Mutating a nanobody against a SiaC family protein

The target is a SiaC family regulatory phosphoprotein domain-containing protein from Bacteroidota: MENINRIEAADCPKINFDKKSKIFRITGNSYPENCETIYEPIKQFIENYNINENKMLNLEFQFNLINSTSIVYIAQIIMKIAELAQKGLQVSIKWIYDLNDEELLDLGKKLSSISNLPFEYVGIEEEK

The starting nanobody, numbered sequentially along its chain: EVQLVESGGGLVQAGGSLRLSCVASGIDFDDAVLAWYRQPPGNERDWVATIFITFPRYADSVKGRFTVSRDNAKNTLYLQMNSLEPEDTATYYCWDDENQIWGQGTLVTVSS

All structures and binding effects here are computed predictions, not laboratory measurements.

The first candidate is F55L+E98I. The nanobody's F55, in CDR2, rests on target A75, Q76 and M79, while its E98, in CDR3, forms a salt bridge with target K110 near the like-charged target D106. My read on the prediction: probably a loss in affinity. L55 no longer reaches target M79, and I98 touches target K110 without pairing with its charge. Either loss may outweigh the contacts gained nearby, and the starting design remains the current lead.

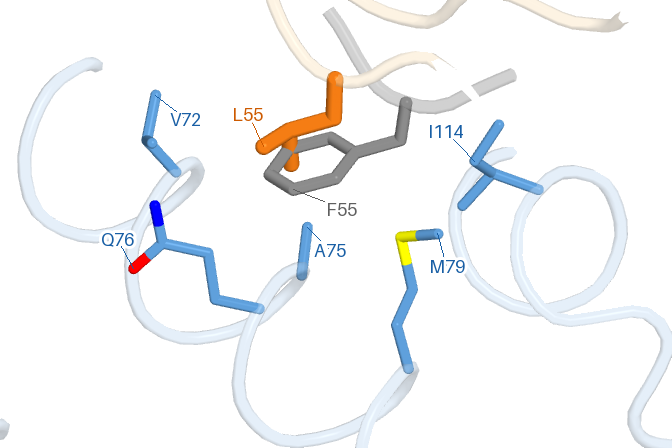
F55L near target A75, Q76 and M79, with the old side chain gray, the new one orange and target residues blue. Here and below, any dashes link polar atoms that lie close in one sampled model; the description keeps to bonds found in a majority of the models.

Next is I53L+R57L, both in CDR2. I53 touches target V72, and R57 lies against target I114 and N116 while hydrogen bonding to the target backbone at S113 and I114. Honestly, this mutant looks like a step backward in the model. The nanobody shifts, with L57 moving to target A75, L53 only grazing target I71, and CDR1 losing contact with target K110. Leucine's side chain cannot donate hydrogen bonds, so the shift may reflect a lost anchor.

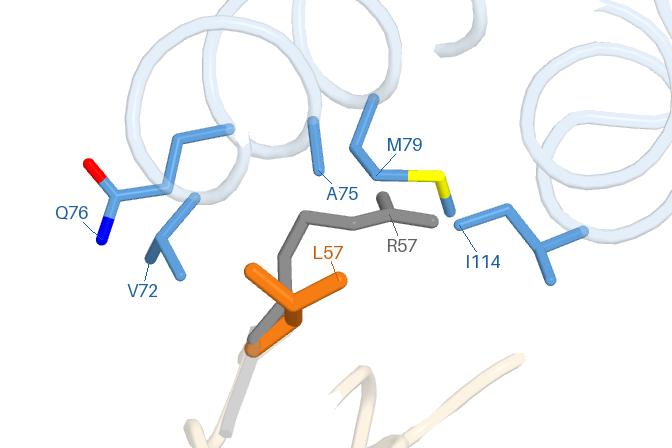
R57L near target A75, M79 and I114, with the old binder laid onto the new pose.

In F52S+D97G, the mutations replace a CDR2 ring lying against target K110, L111 and I114, and a CDR3 aspartate that grazes target S113. Once they are made, the predicted interaction is badly undermined, and no reliable binding arrangement emerges. Serine would leave much of that nonpolar surface uncovered, although glycine could also loosen CDR3.

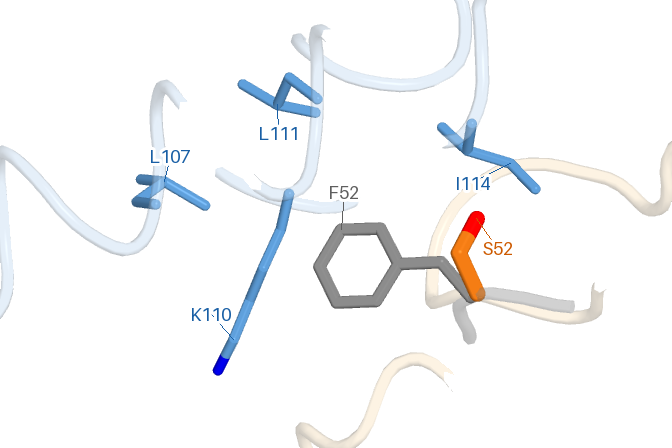
F52S laid onto the earlier pose, near target L107, K110, L111 and I114.

Now take D31N+I53F+F55V. D31, in CDR1, makes a backbone hydrogen bond with target K110, I53 touches target V72, and F55 covers target A75, Q76 and M79. The computed outcome is a more stable complex, and this becomes the current lead. N31 keeps the hydrogen bond, F53 spreads across target S68, I71 and V72, and V55 retains only target A75. Nearby, F52 gains target I71, R57 gains target M79, and D97 hydrogen bonds to target S113. Moving the bulk from position 55 to 53 may seat the loop better, but no single mutation can claim the credit.

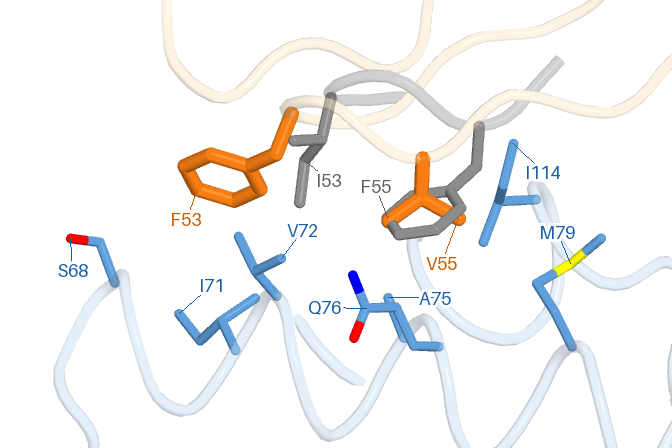
F55V and I53F near target S68, I71, V72, A75 and M79.

The next candidate is T54S+V55I+D97F. T54, in CDR2, brushes target V72, V55 sits on target A75, and D97 hydrogen bonds to target S113. Swapped into the current lead, these mutations severely impair predicted binding, leaving no dependable pose. Phenylalanine cannot reproduce the aspartate's hydrogen bond, which is one possible cause among the three changes.

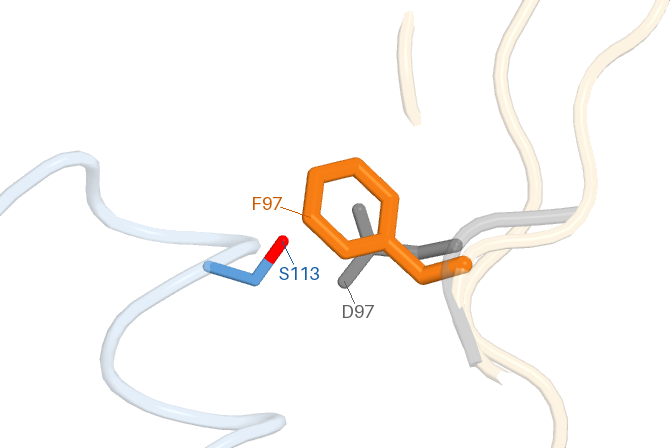
D97F laid onto the earlier pose, near target S113.

With F52L+T54V, the starting point is a ring that now contacts target I71, L107, K110, L111 and I114, and a threonine at the edge of target V72. I read this prediction as a probable large loss in affinity. The model cannot place the nanobody with confidence. Leucine is hydrophobic too, but may lack the broad, flat face needed to span this patch.

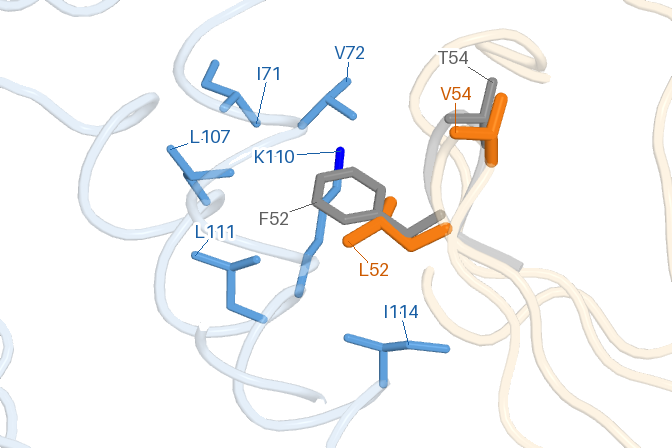
F52L and T54V near target I71, V72, L107, K110, L111 and I114.

F52L+F53I replaces the same ring together with its neighbor, which covers target S68, I71 and V72. This mutant looks like a big step backward computationally, again without a trustworthy pose. The starting design docks with I53, so suspicion falls mainly on F52L, shared with the previous candidate.

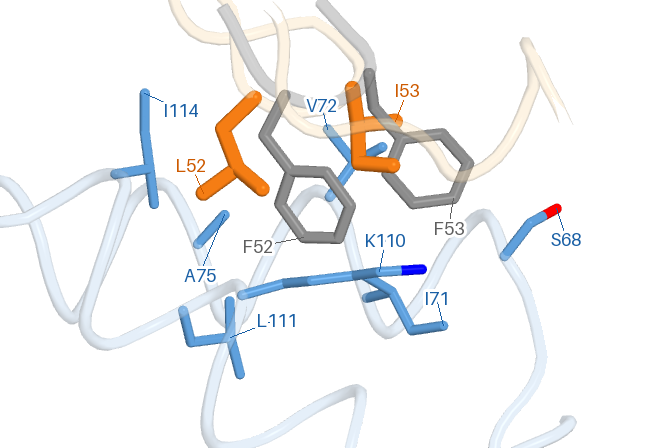
F52L and F53I laid onto the earlier pose, near target I71, V72, L111 and I114.

T50P+T54D changes two CDR2 threonines, T50 against target I114 and T54 just reaching target V72. With both mutations made, the modelled interaction is greatly weakened and has no settled geometry. Proline could distort the strand leading into the loop, while aspartate would bring a charge toward a nonpolar side chain.

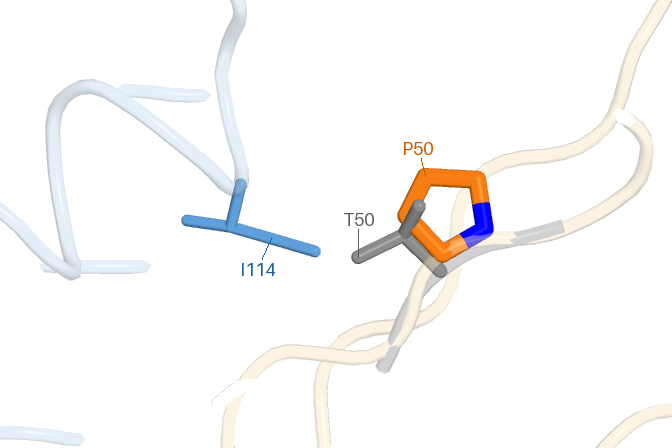
T50P laid onto the earlier pose, near target I114.

F52D+F53W alters the adjacent rings that together cover the target from S68 and V72 across to I114. The predicted outcome is a strongly destabilized complex with no convincing pose. Burying aspartate among leucines and isoleucines is generally costly, and that could obscure any effect of the tryptophan.

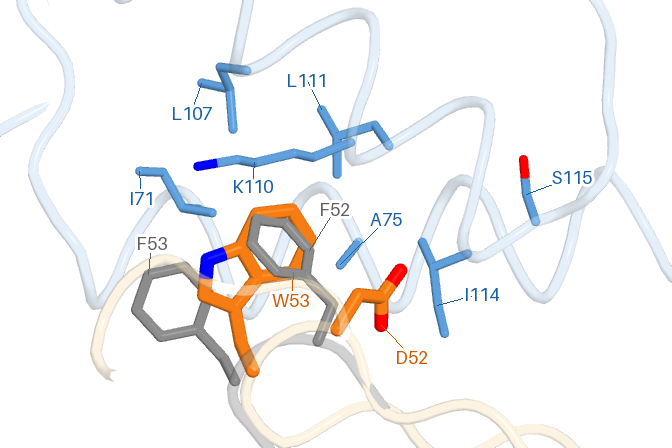
F52D and F53W laid onto the earlier pose, near target I71, L107, L111 and I114.

Then comes T54L+R57N. T54 skims target V72, while R57 contacts target M79, I114, S115 and N116 and hydrogen bonds to the target backbone. In the current lead, this pair sharply impairs computed binding, and the pose becomes uncertain. Asparagine can donate hydrogen bonds but is probably too short to reach arginine's partners. Leucine may also crowd the loop.

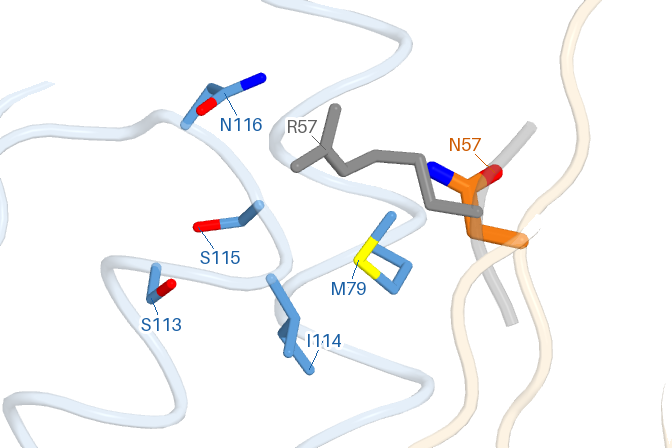
R57N near target M79, S113, I114, S115 and N116.

In F53L+Q100R, the ring at 53 covers target S68, I71 and V72, while Q100, in CDR3, has no persistent target contact. My read on this prediction is a probable gain in affinity, and both mutations enter the current lead. L53 keeps target I71 and V72 but gives up target S68, and R100 makes no lasting contact either. The contacts do not explain the gain, though they suggest position 53 can do without a ring.

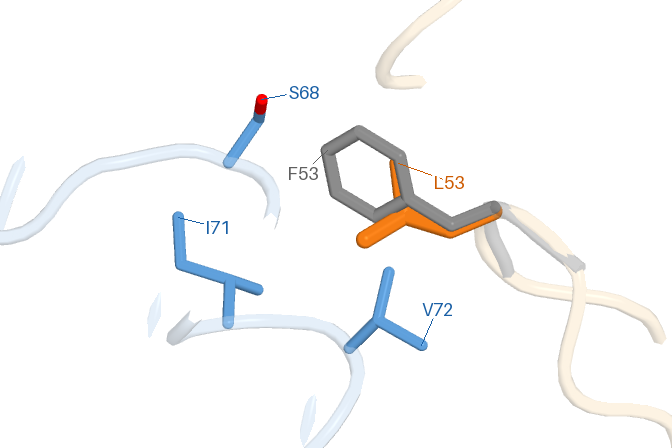
F53L near target S68, I71 and V72.

V33S+V55G replaces two valines, V33 in CDR1 against target K110 and V55 against target A75. Honestly, the modelled mutant looks like a major step backward, with no reliable pose. Both mutations remove nonpolar surface, and V33 probably suits the hydrocarbon stem of the target's lysine better than serine does.

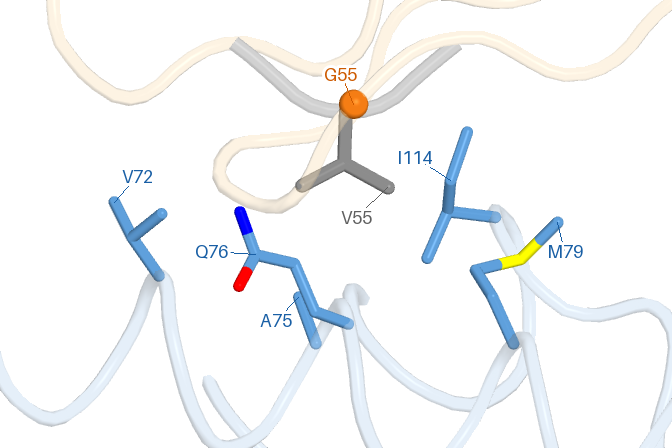
V55G laid onto the earlier pose, near target V72, A75 and M79.

For I51T+D97W, the original residues are a CDR2 isoleucine that grazes target I114 and the aspartate bonded to target S113. After these mutations, the predicted interaction is severely undermined and no clear docking survives. Tryptophan puts bulk where a small hydrogen bond acceptor sat, and threonine might weaken the nanobody's own packing beneath CDR2.

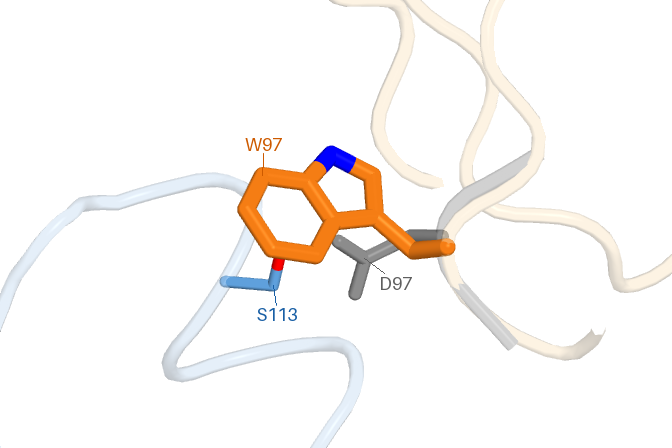
D97W laid onto the earlier pose, near target S113.

V33P+R57F changes the valine on target K110 and the arginine bonded to the target backbone at S113 and I114. The computed outcome is a greatly destabilized complex. P33 touches target K110 and I114, F57 lies on target A75, Q76 and M79, and V55 moves from target A75 to V72. The new packing apparently cannot replace arginine's hydrogen bonds, though proline may contribute to the loss.

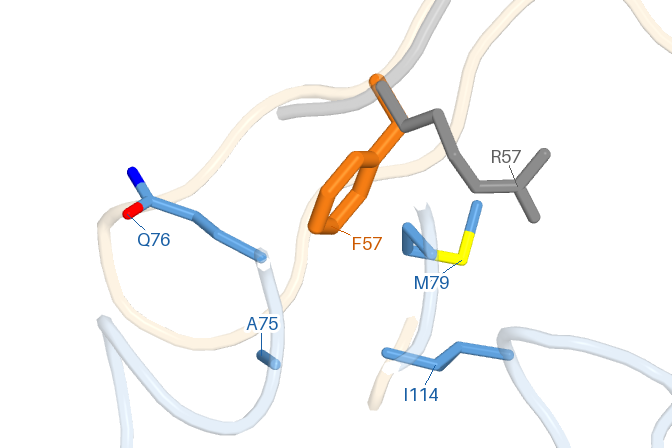
R57F near target A75, Q76, M79 and I114, with the old binder laid onto the new pose.

I51F+R57W puts rings in place of I51, at the fringe of target I114, and R57, which spans target M79, I114 and N116. Swapped in, they heavily impair predicted binding, and the model finds no credible arrangement. Tryptophan is large but probably cannot mimic arginine's flexible reach and multiple hydrogen bond donors. F51 could add crowding.

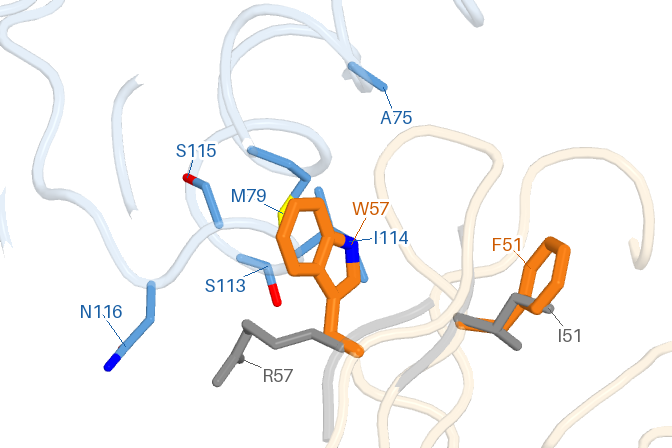
R57W and I51F laid onto the earlier pose, near target M79, S113, I114 and N116.

Consider L53F+P56L. L53 touches target I71 and V72, and P56, in CDR2, lightly brushes target M79 and I114. Here I read the prediction as a probable gain in affinity, making this the current lead, with R100 retained. F53 recovers target S68 and L56 stays peripheral, but V55 now reaches target M79 and I114 as well as A75. Removing proline may let the loop settle closer, although its effect cannot be separated from the returning ring's.

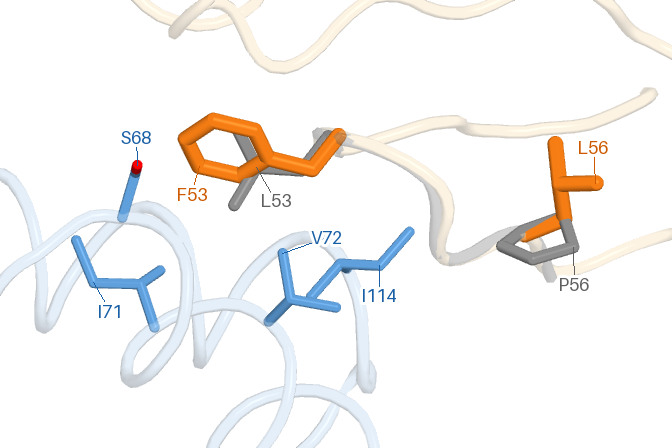
L53F and P56L near target S68, I71, V72 and I114.

N31W+V33D alters two CDR1 residues that meet target K110, one through a backbone hydrogen bond and one through packing. In the model this mutant looks like a large step backward, with no dependable pose. An acid near lysine sounds attractive, but position 33 may need nonpolar contact more than charge. The bulky W31 is another possible cause.

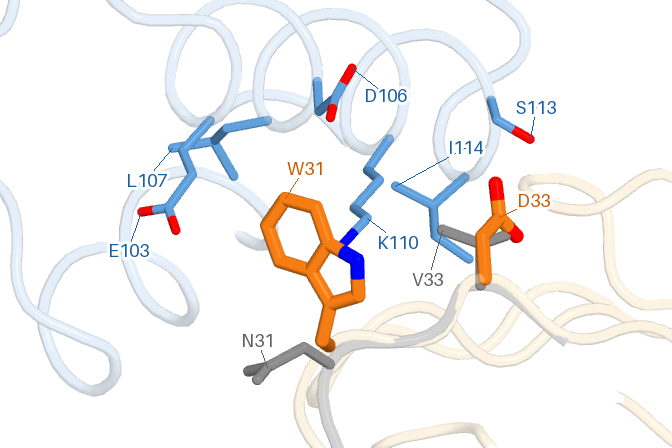
N31W and V33D laid onto the earlier pose, near target D106, L107, K110 and I114.

R57S+D97N changes two residues that hydrogen bond to target S113, with R57 also reaching target M79 and I114 through N116. Once they are mutated, the predicted interaction is much weaker. N97 keeps its hydrogen bond, whereas S57 merely grazes target M79. T50 and V55 both lose target I114, although V33 gains it. This points toward the missing arginine as the main cause.

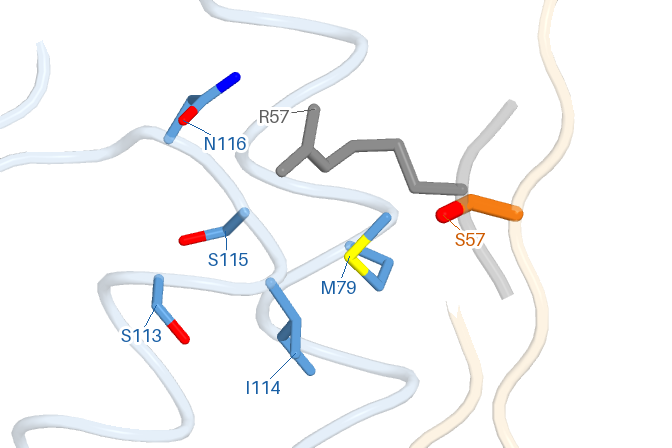
R57S near target M79, S113, I114, S115 and N116.

In V55I+R57S, the valine starts against target A75, M79 and I114, and the arginine has the same backbone bonds and packing as before. The predicted outcome is a much less stable complex. I55 touches target A75 and Q76, S57 only skims target M79 and I114, T50 loses target I114, and F52 loses target L107 and L111. Two different pairings with R57S thus suggest that arginine helps hold the rest of CDR2 in place.

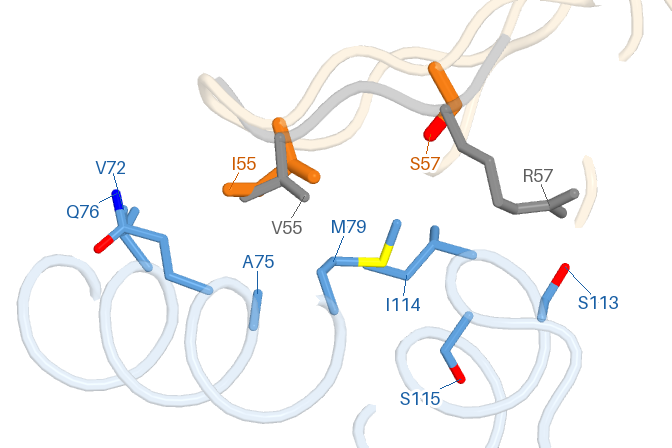
V55I and R57S near target A75, Q76, M79, S113 and I114.

The best design overall comes from the L53F+P56L candidate and carries D31N+I53F+F55V+P56L+Q100R relative to the start. It is predicted to bind far better, with a confidently modelled interface: EVQLVESGGGLVQAGGSLRLSCVASGIDFDNAVLAWYRQPPGNERDWVATIFFTVLRYADSVKGRFTVSRDNAKNTLYLQMNSLEPEDTATYYCWDDENRIWGQGTLVTVSS

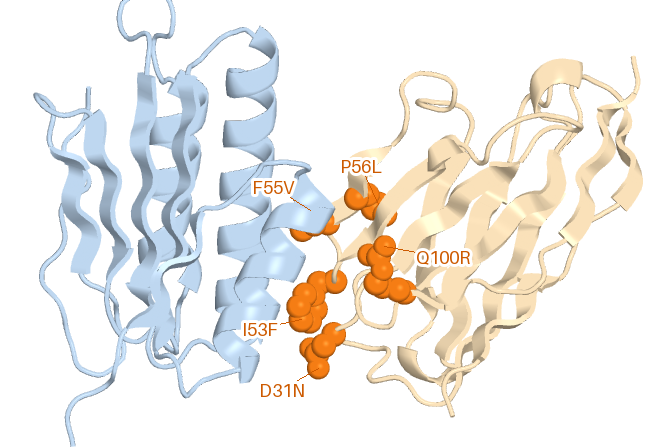
The final complex, with the target pale blue, the nanobody pale orange and side chains that differ from the start as orange spheres.

The predictions favor a nanobody that covers the target's largely nonpolar helical surface with CDR2 and secures its edges with polar contacts. F52 spans target I71, L107, K110, L111 and I114, while R57 combines long reach with hydrogen bonds to the target backbone at S113 and I114. Every candidate replacing either fares worse, although always alongside another mutation. Around them, the models favor phenylalanine or leucine at 53 over target I71 and V72, a compact valine at 55 against target A75, M79 and I114, and T50 on target I114. Target K110 is met by the nanobody's V33, a backbone hydrogen bond from position 31 and a salt bridge from E98, while target S113 appears to suit a small polar partner such as D97. L56 and R100 belong to the best design without clear interface roles of their own.

The predictions argue against shrinking or charging position 52, replacing R57, putting bulky rings at 97, and placing polar residues or proline at 33. Candidates that change T50, I51 or T54 also fare poorly, though the accompanying mutations leave the cause uncertain.